Biochemist: The target is the bacterial molecular chaperone Tir: MVDKFNLIKGFLNDMEISITKEDKAEELVIVEDEENGIKNLVIDCEAPIVVLEQVIMKVPQNKNTLYKRLLQLNRELVHGAFVVDEAETYIIFRDTLQLENLDRNELEGSIHALTLALSEYGSELLEYV

The starting nanobody, numbered sequentially along its chain, is: QVQLVESGGGLVQPGGSLRLSCAASGFTFSISNMYWVRQPPGKGLEWVSGIYWDEGDTIYADSVEGRFTIIRDNDKKMVYLQMTSLKTEDTAVYYCAKGRGFQPFGALEYEGQGTQVTVSS

Modelled complex:
Amino acid sequence: MVDKFNLIKGFLNDMEISITKEDKAEELVIVEDEENGIKNLVIDCEAPIVVLEQVIMKVPQNKNTLYKRLLQLNRELVHGAFVVDEAETYIIFRDTLQLENLDRNELEGSIHALTLALSEYGSELLEYV
Amino acid sequence: QVQLVESGGGLVQPGGSLRLSCAASGFTFSISNMYWVRQPPGKGLEWVSGIYWDEGDTIYADSVEGRFTIIRDNDKKMVYLQMTSLKTEDTAVYYCAKGRGFQPFGALEYEGQGTQVTVSS
Repeated sequence: MVDKFNLIKGFLNDMEISITKEDKAEELVIVEDEENGIKNLVIDCEAPIVVLEQVIMKVPQNKNTLYKRLLQLNRELVHGAFVVDEAETYIIFRDTLQLENLDRNELEGSIHALTLALSEYGSELLEYV
Repeated sequence: QVQLVESGGGLVQPGGSLRLSCAASGFTFSISNMYWVRQPPGKGLEWVSGIYWDEGDTIYADSVEGRFTIIRDNDKKMVYLQMTSLKTEDTAVYYCAKGRGFQPFGALEYEGQGTQVTVSS
């Protein structure tokens, strides 16, 4: 059995993304690359998938207008989506990848999509805060 | 292996208070979101409260907000639920739970054996 969690950690090290916290038993890491907007990004091996999640912002008072806009923005994202948690506390960037045959390109592409989303739409999202 | 052990339940009169405790082991507690859920007699599970690992933000079901307080202690790997102004509808088995991600209801990965809270005159 290939250790997919260690493979992912290797890819992150090759990308020079800092692993700030780790849970080996749950096969999950928290990573940071603050210069590229990556802060407390959770990368979670939940076979058969890998889940990437980062909190973007707290849900604001005018949430219904924001929710509509986020659905529209999701059409433009390279990968992943803006989502809301069940309790409507946070807007989260979430992506899922298949763990089977995961390579560096797929992991890097998902992380880059988060960086691009923040670069392209971050200022607009701040106007709702 | 993930283990959650609840305690502190009991029989209490309406208007009373209880503090539930949850001892956690087998995982990295400080980066885990933790929840309380409950199962009233003859009903399904309903979420009660949650506390996020990052920044410690708390969430509450409408039915308990203002009456219950969730607290975590990362050093002791404990979660608490301070319950006040208890009502008969709070009667339930209370479970401490661990989830992955930000989905408190319907996404629980592990839960303990539970502790019975009975609010009755």

Structural biologist: All the structures and changes in binding here are predictions, not measurements.

Biochemist: What happens in the first trial, with nanobody Thr28 to Lys and Arg100 to Tyr?

Structural biologist: The variant ranks far worse than the start, which remains our template, the best design so far. In the template, Thr28 in CDR1 hydrogen-bonds to target Asp23, and Arg100 in CDR3 forms salt bridges with target Glu26, Asp44 and Glu46. Tyrosine lacks the charge that suits this acidic cluster, but the variant has no reliable placement, and either mutation could be responsible.

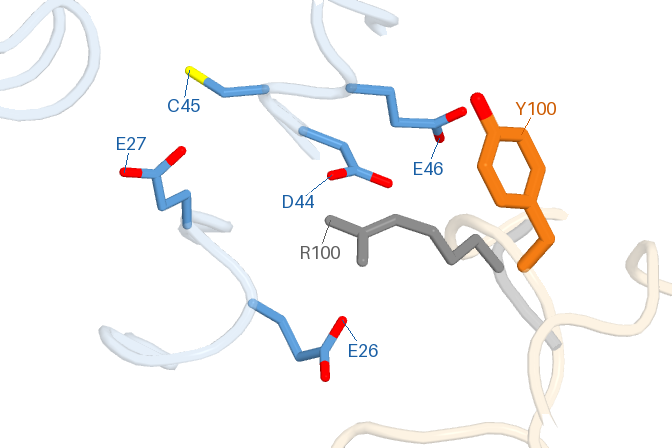
Arg100 to Tyr, overlaid on the template's pose near target Glu26, Asp44 and Glu46, with the old side chain gray, the new one orange and target residues blue. Each close-up shows one of several predicted models, with close polar atoms joined by dashes; the text follows the consensus of the predictions, so the two can differ.

Biochemist: How about Asp57 to Asn with Tyr110 to Arg?

Structural biologist: That pair is predicted to bind more weakly and is dropped. Asn57 in CDR2 keeps the aspartate's hydrogen bond and packing with target Tyr90, but the salt bridge to target Lys58 becomes a hydrogen bond. Position 110 also loses a glancing contact with target Glu26. The missing charge pair is a plausible cause, though it isn't isolated.

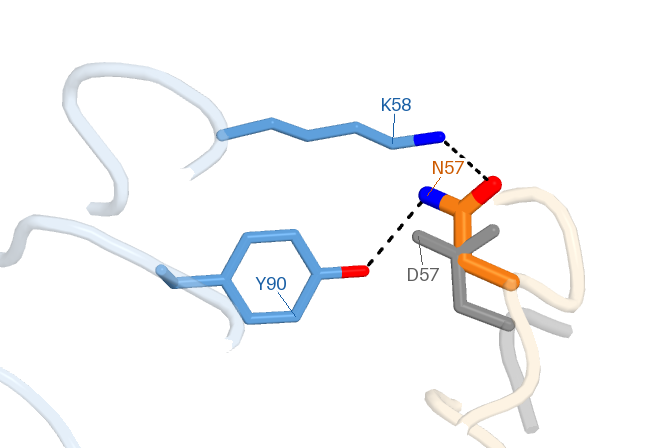
Asp57 to Asn beside target Lys58 and Tyr90.

Biochemist: And Arg100 to Gly with Phe102 to Gln?

Structural biologist: Together they are computed to be strongly unfavorable. The template's Phe102 rests against target Glu53, Val55, Tyr90 and Ile92, a largely hydrophobic patch. Polar glutamine probably suits it poorly, and glycine cannot make arginine's salt bridges, but the new complex is too uncertain to show contacts.

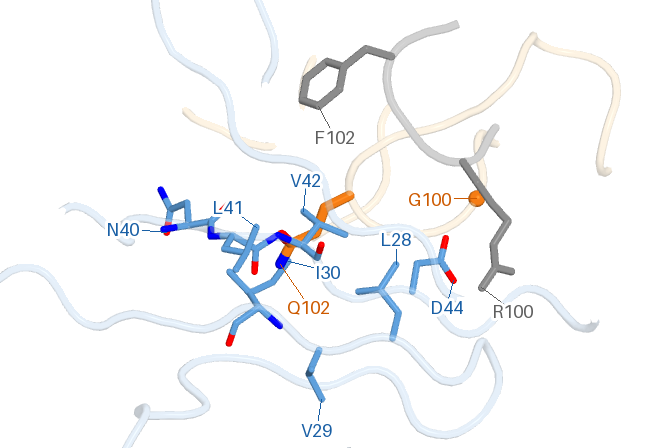
Arg100 to Gly and Phe102 to Gln, overlaid on the template's pose near target Leu28, Ile30, Val42 and Asp44.

Biochemist: What do Tyr52 to Asn and Phe102 to Tyr do?

Structural biologist: They rank worse, so the template stays. Its Tyr52 hydrogen-bonds to target Asp85 and lies against Thr89 and Tyr90. Asparagine may be too short to do both, while Tyr102 would bring a hydroxyl into the hydrophobic patch. Without a dependable pose, both explanations are tentative.

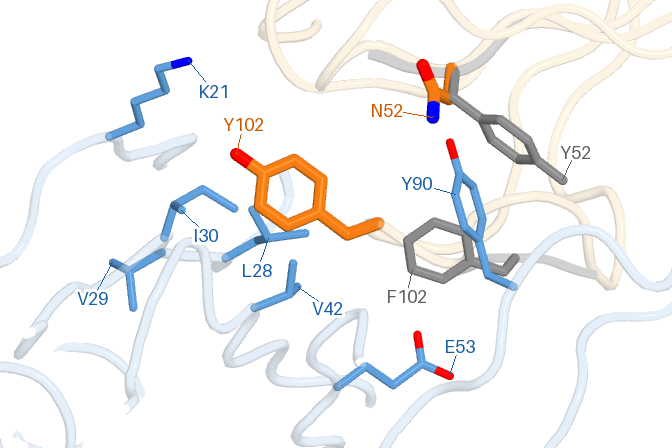
Tyr52 to Asn and Phe102 to Tyr, overlaid on the template's pose near target Val42, Glu53 and Tyr90.

Biochemist: What about Glu109 to Asp alone?

Structural biologist: It is predicted to be harmless, ranking about the same, and isn't carried forward. Glu109 sits near target Glu26, a like charge, whereas the shorter aspartate has no consistent contact. Any repulsion there appears to cost little.

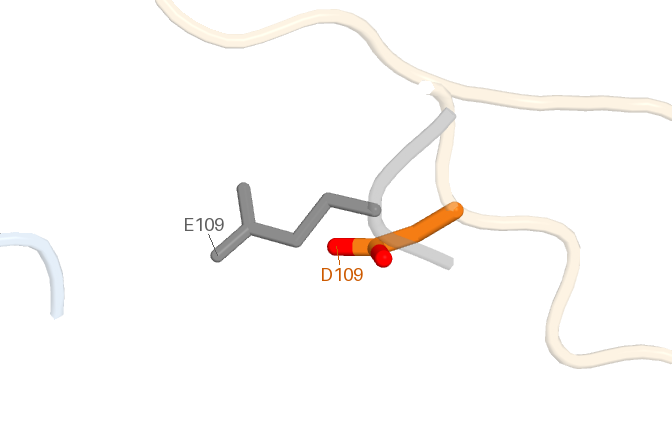
Glu109 to Asp, with the template overlaid on the new pose and no target residue close enough to draw.

Biochemist: How does Tyr52 to Leu fare with Phe105 to Arg?

Structural biologist: That variant is predicted to bind much more weakly. Leucine cannot reproduce the hydrogen bond from Tyr52 to target Asp85. Phe105 lies against target Glu86, so arginine might seem a natural partner, but no trustworthy pose emerges to support a salt bridge or to separate the two effects.

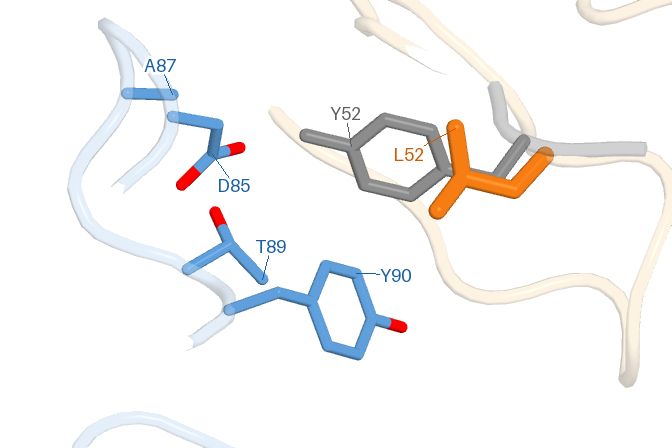
Tyr52 to Leu beside target Asp85, Ala87, Thr89 and Tyr90.

Biochemist: And Thr28 to Arg by itself?

Structural biologist: It is predicted to be very harmful. Thr28 nestles against target Asp23, making hydrogen bonds that include one through the backbone. With arginine, the nanobody can't be placed with confidence. The opposite charge looks attractive, but I infer that a long side chain fits this close contact badly, which might apply to the earlier lysine too.

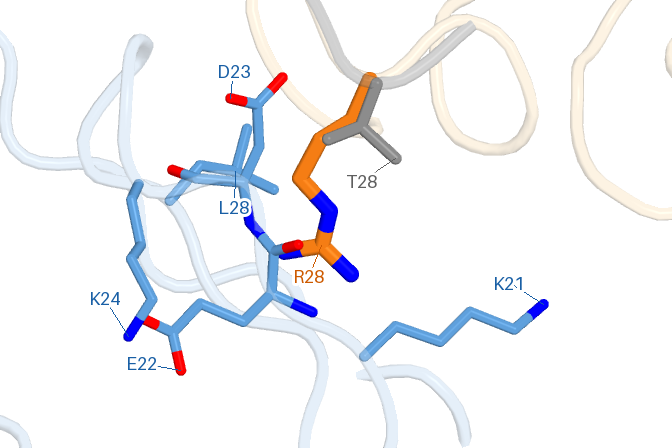
Thr28 to Arg, overlaid on the template's pose near target Lys21, Glu22, Asp23 and Lys24.

Biochemist: What does Phe105 to Leu give?

Structural biologist: The nanobody is predicted to bind far more tightly and becomes the template. Leu105 still packs against target Glu86 and adds a backbone hydrogen bond to it. Elsewhere, Tyr52 gains a hydrogen bond to target Thr89, Asp54 packs against target Asn40, and Glu109 no longer sits close to target Glu26. The smaller side chain may let CDR3 settle more snugly.

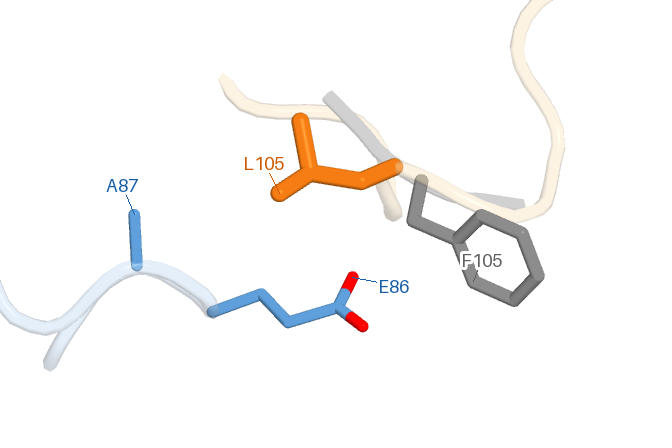
Phe105 to Leu beside target Glu86 and Ala87.

Biochemist: From there, what about Trp53 to Asp and Leu105 to Lys?

Structural biologist: This trial ranks far worse. Trp53 normally covers target Ile30 and Asn40, and a small, charged aspartate would offer little of that broad surface. Lysine may also disturb the fit of position 105 against target Glu86. The modelled pose is too doubtful to say which matters.

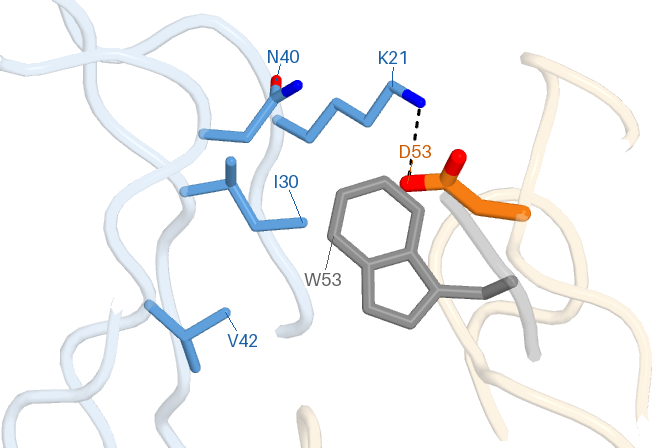
Trp53 to Asp beside target Lys21, Ile30, Asn40 and Val42.

Biochemist: And Phe102 to Val with Pro104 to His?

Structural biologist: They are computed to be highly unfavorable. In this template, Phe102 packs against target Val55, Asp85, Tyr90 and Ile92, whereas valine only grazes Val42, Glu53 and Val55. His104 loses proline's faint touch on target Glu86, and nanobody Asp54, Ile59 and Lys98 lose packing too. Valine is hydrophobic but probably too small, although removing proline could also loosen the loop.

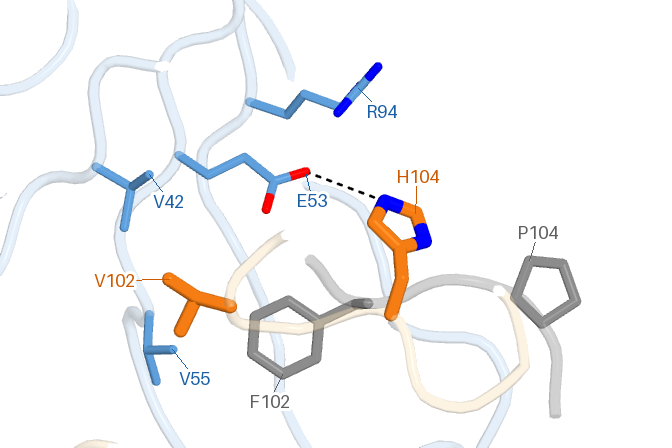
Phe102 to Val and Pro104 to His near target Val42, Glu53 and Val55, with the template overlaid on the new pose.

Biochemist: What comes of Trp53 to Ser with Arg100 to Asn?

Structural biologist: Predicted binding is much weaker, and no convincing pose is found. Serine would give up most of the ring's coverage of target Ile30 and Asn40. Neutral asparagine cannot replace the salt bridges of Arg100, and may not reach the backbone of target Glu26 and Cys45, where the arginine also hydrogen-bonds.

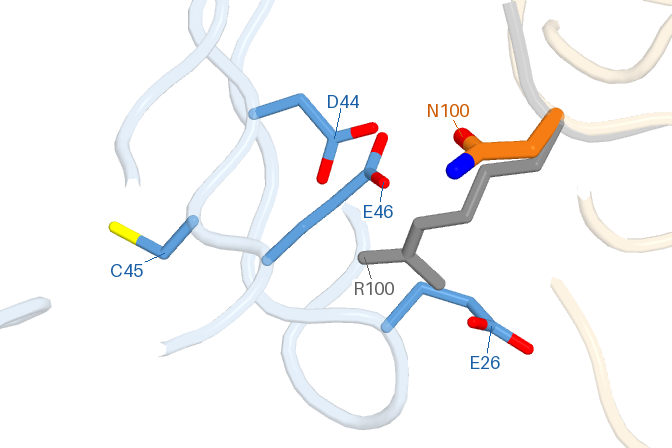
Arg100 to Asn, overlaid on the template's pose near target Glu26, Asp44, Cys45 and Glu46.

Biochemist: How about Thr28 to Val and Glu109 to Arg?

Structural biologist: The pair is predicted to be helpful, and both enter the template. Valine, similar in shape to threonine, preserves the backbone hydrogen bond and packing with target Asp23, so the hydroxyl seems dispensable. Position 109 makes no persistent contact before or after. A positive charge might suit this acidic target at a distance, but the contacts don't explain the gain.

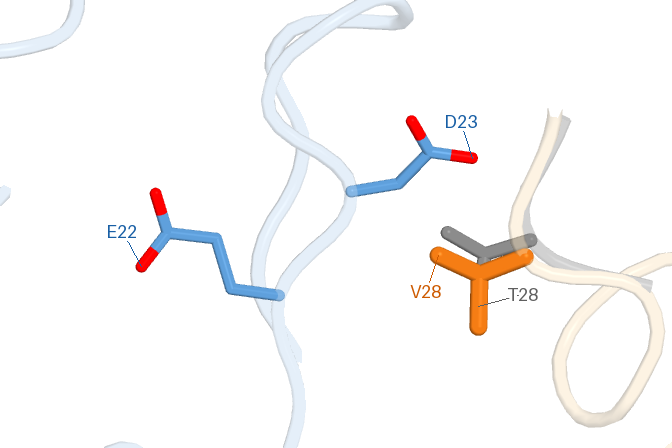
Thr28 to Val beside target Glu22 and Asp23.

Biochemist: What happens with Asp57 to Val and Phe102 to Ala?

Structural biologist: They rank far worse. Val57 still touches target Tyr90 but loses the hydrogen bond to it and the salt bridge to target Lys58. Ala102 merely brushes target Leu28, Ile30 and Val42, away from the ring's old patch. The nanobody shifts and its Leu105 leaves target Glu86; new packing by nanobody Ile59, Gln103 and Pro104 apparently cannot compensate.

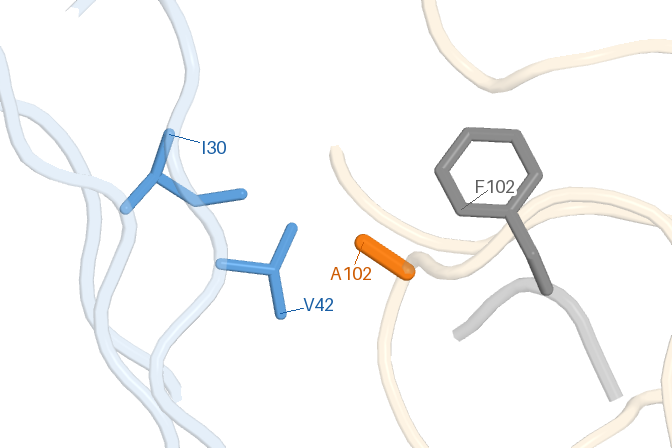
Phe102 to Ala near target Ile30 and Val42, with the template overlaid on the new pose.

Biochemist: And Trp53 to Ser with Asp57 to Tyr?

Structural biologist: That combination is predicted to be very harmful. It removes both the ring lying on target Ile30 and Asn40 and the charge paired with target Lys58. Losing two CDR2 supports could account for the result, though the variant's own contacts can't be assigned reliably.

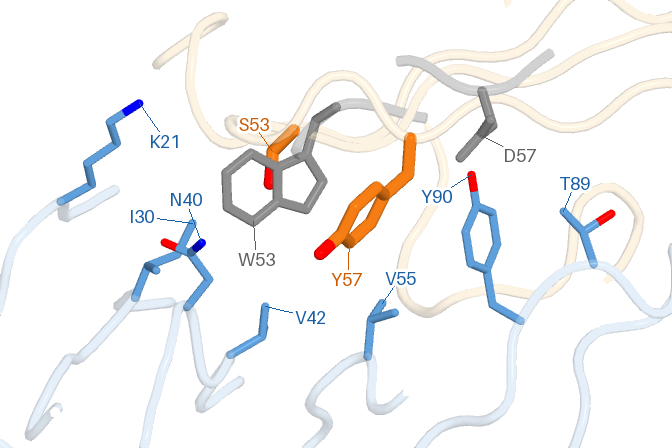
Trp53 to Ser and Asp57 to Tyr near target Ile30, Asn40, Thr89 and Tyr90.

Biochemist: What does Ser30 to Asp do?

Structural biologist: It ranks about level with the template, which keeps serine. Ser30 has no stable contact, while aspartate forms a salt bridge with target Lys21. Perhaps the cost of drawing both charges away from water cancels their attraction; an extra contact need not improve a design.

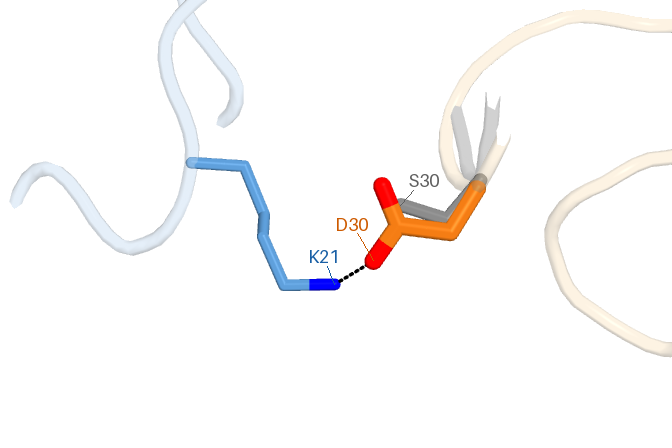
Ser30 to Asp beside target Lys21.

Biochemist: What about Glu55 to Tyr with Ala107 to Ser?

Structural biologist: These mutations are computed to be favorable, and both are kept. Glu55 only skims target Tyr90, whereas the tyrosine packs against target Val55. Nanobody Asp57 also gains packing against target Lys58. Position 107 has no lasting contact either way, so the added hydrophobic contact is the likelier explanation, though the trial doesn't isolate it.

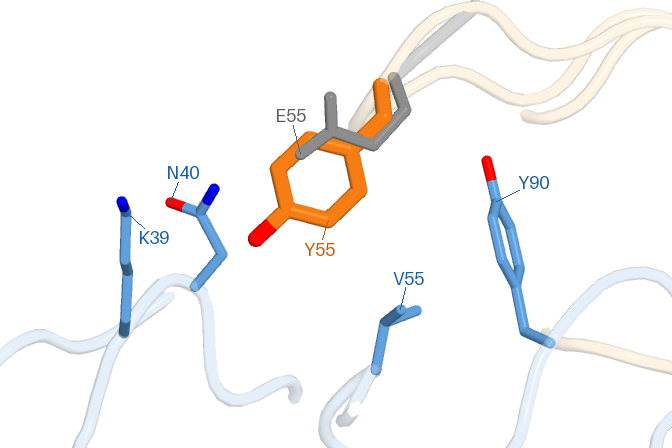
Glu55 to Tyr near target Lys39, Asn40, Val55 and Tyr90.

Biochemist: And Asp54 to Tyr?

Structural biologist: It is predicted to bind more weakly and is set aside. Tyr54 packs against target Asn40, Val55 and Tyr90 but gives up aspartate's hydrogen bond to Asn40. Nanobody Tyr55 loses its packing with target Val55, as does Asp57 with target Lys58. Although CDR3 gains contacts, the neighbouring tyrosines may be competing for one surface.

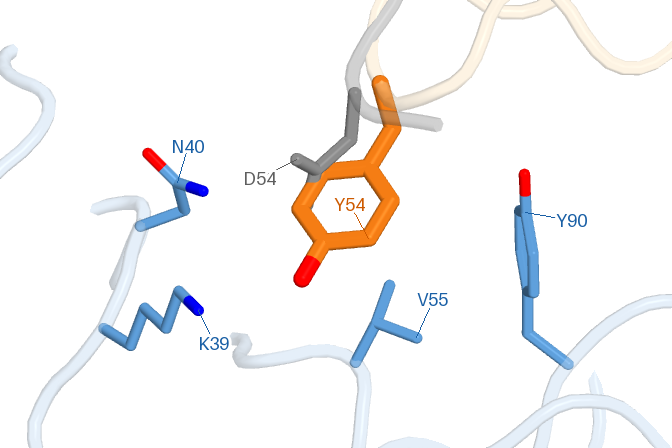
Asp54 to Tyr near target Lys39, Asn40, Val55 and Tyr90.

Biochemist: Which design is best overall?

Structural biologist: The one carrying Thr28 to Val, Glu55 to Tyr, Phe105 to Leu, Ala107 to Ser and Glu109 to Arg. It ranks far better than the start, and its interface is predicted with confidence. Its sequence is: QVQLVESGGGLVQPGGSLRLSCAASGFVFSISNMYWVRQPPGKGLEWVSGIYWDYGDTIYADSVEGRFTIIRDNDKKMVYLQMTSLKTEDTAVYYCAKGRGFQPLGSLRYEGQGTQVTVSS

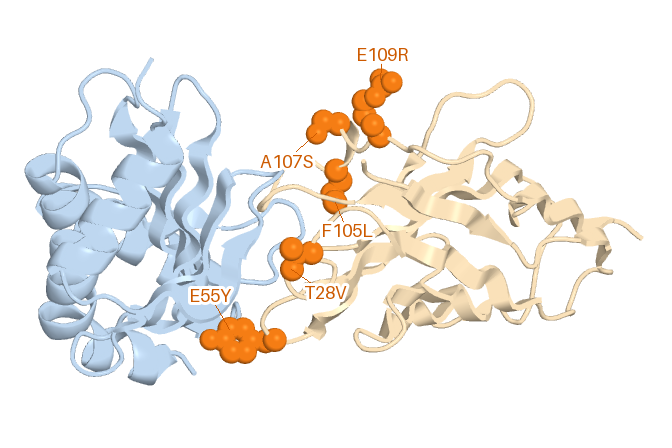
The final complex, with the target pale blue, the nanobody pale orange and side chains that differ from the start as orange spheres.

Biochemist: So what does this target want from a binder?

Structural biologist: The predictions favor matched charges around a hydrophobic centre. In CDR3, that means Arg100 facing target Glu26, Asp44 and Glu46, with Lys98 also pairing with Glu26, and Phe102 covering target Val55, Tyr90 and Ile92. Leucine at 105, against target Glu86, is the one gain traced to a single mutation.

In CDR2, they favor aromatic rings at 52, 53 and probably 55, with Asp54 hydrogen-bonding to target Asn40 and Asp57 pairing with target Lys58. In CDR1, a compact valine or threonine at 28 suits target Asp23.

They argue against long, positive side chains at 28, tyrosine at 54 beside Tyr55, shrinking the rings at 52, 53 or 102, and removing the charges at 57 or 100. The advice on those rings and charges rests on paired mutations, so each position's share remains uncertain.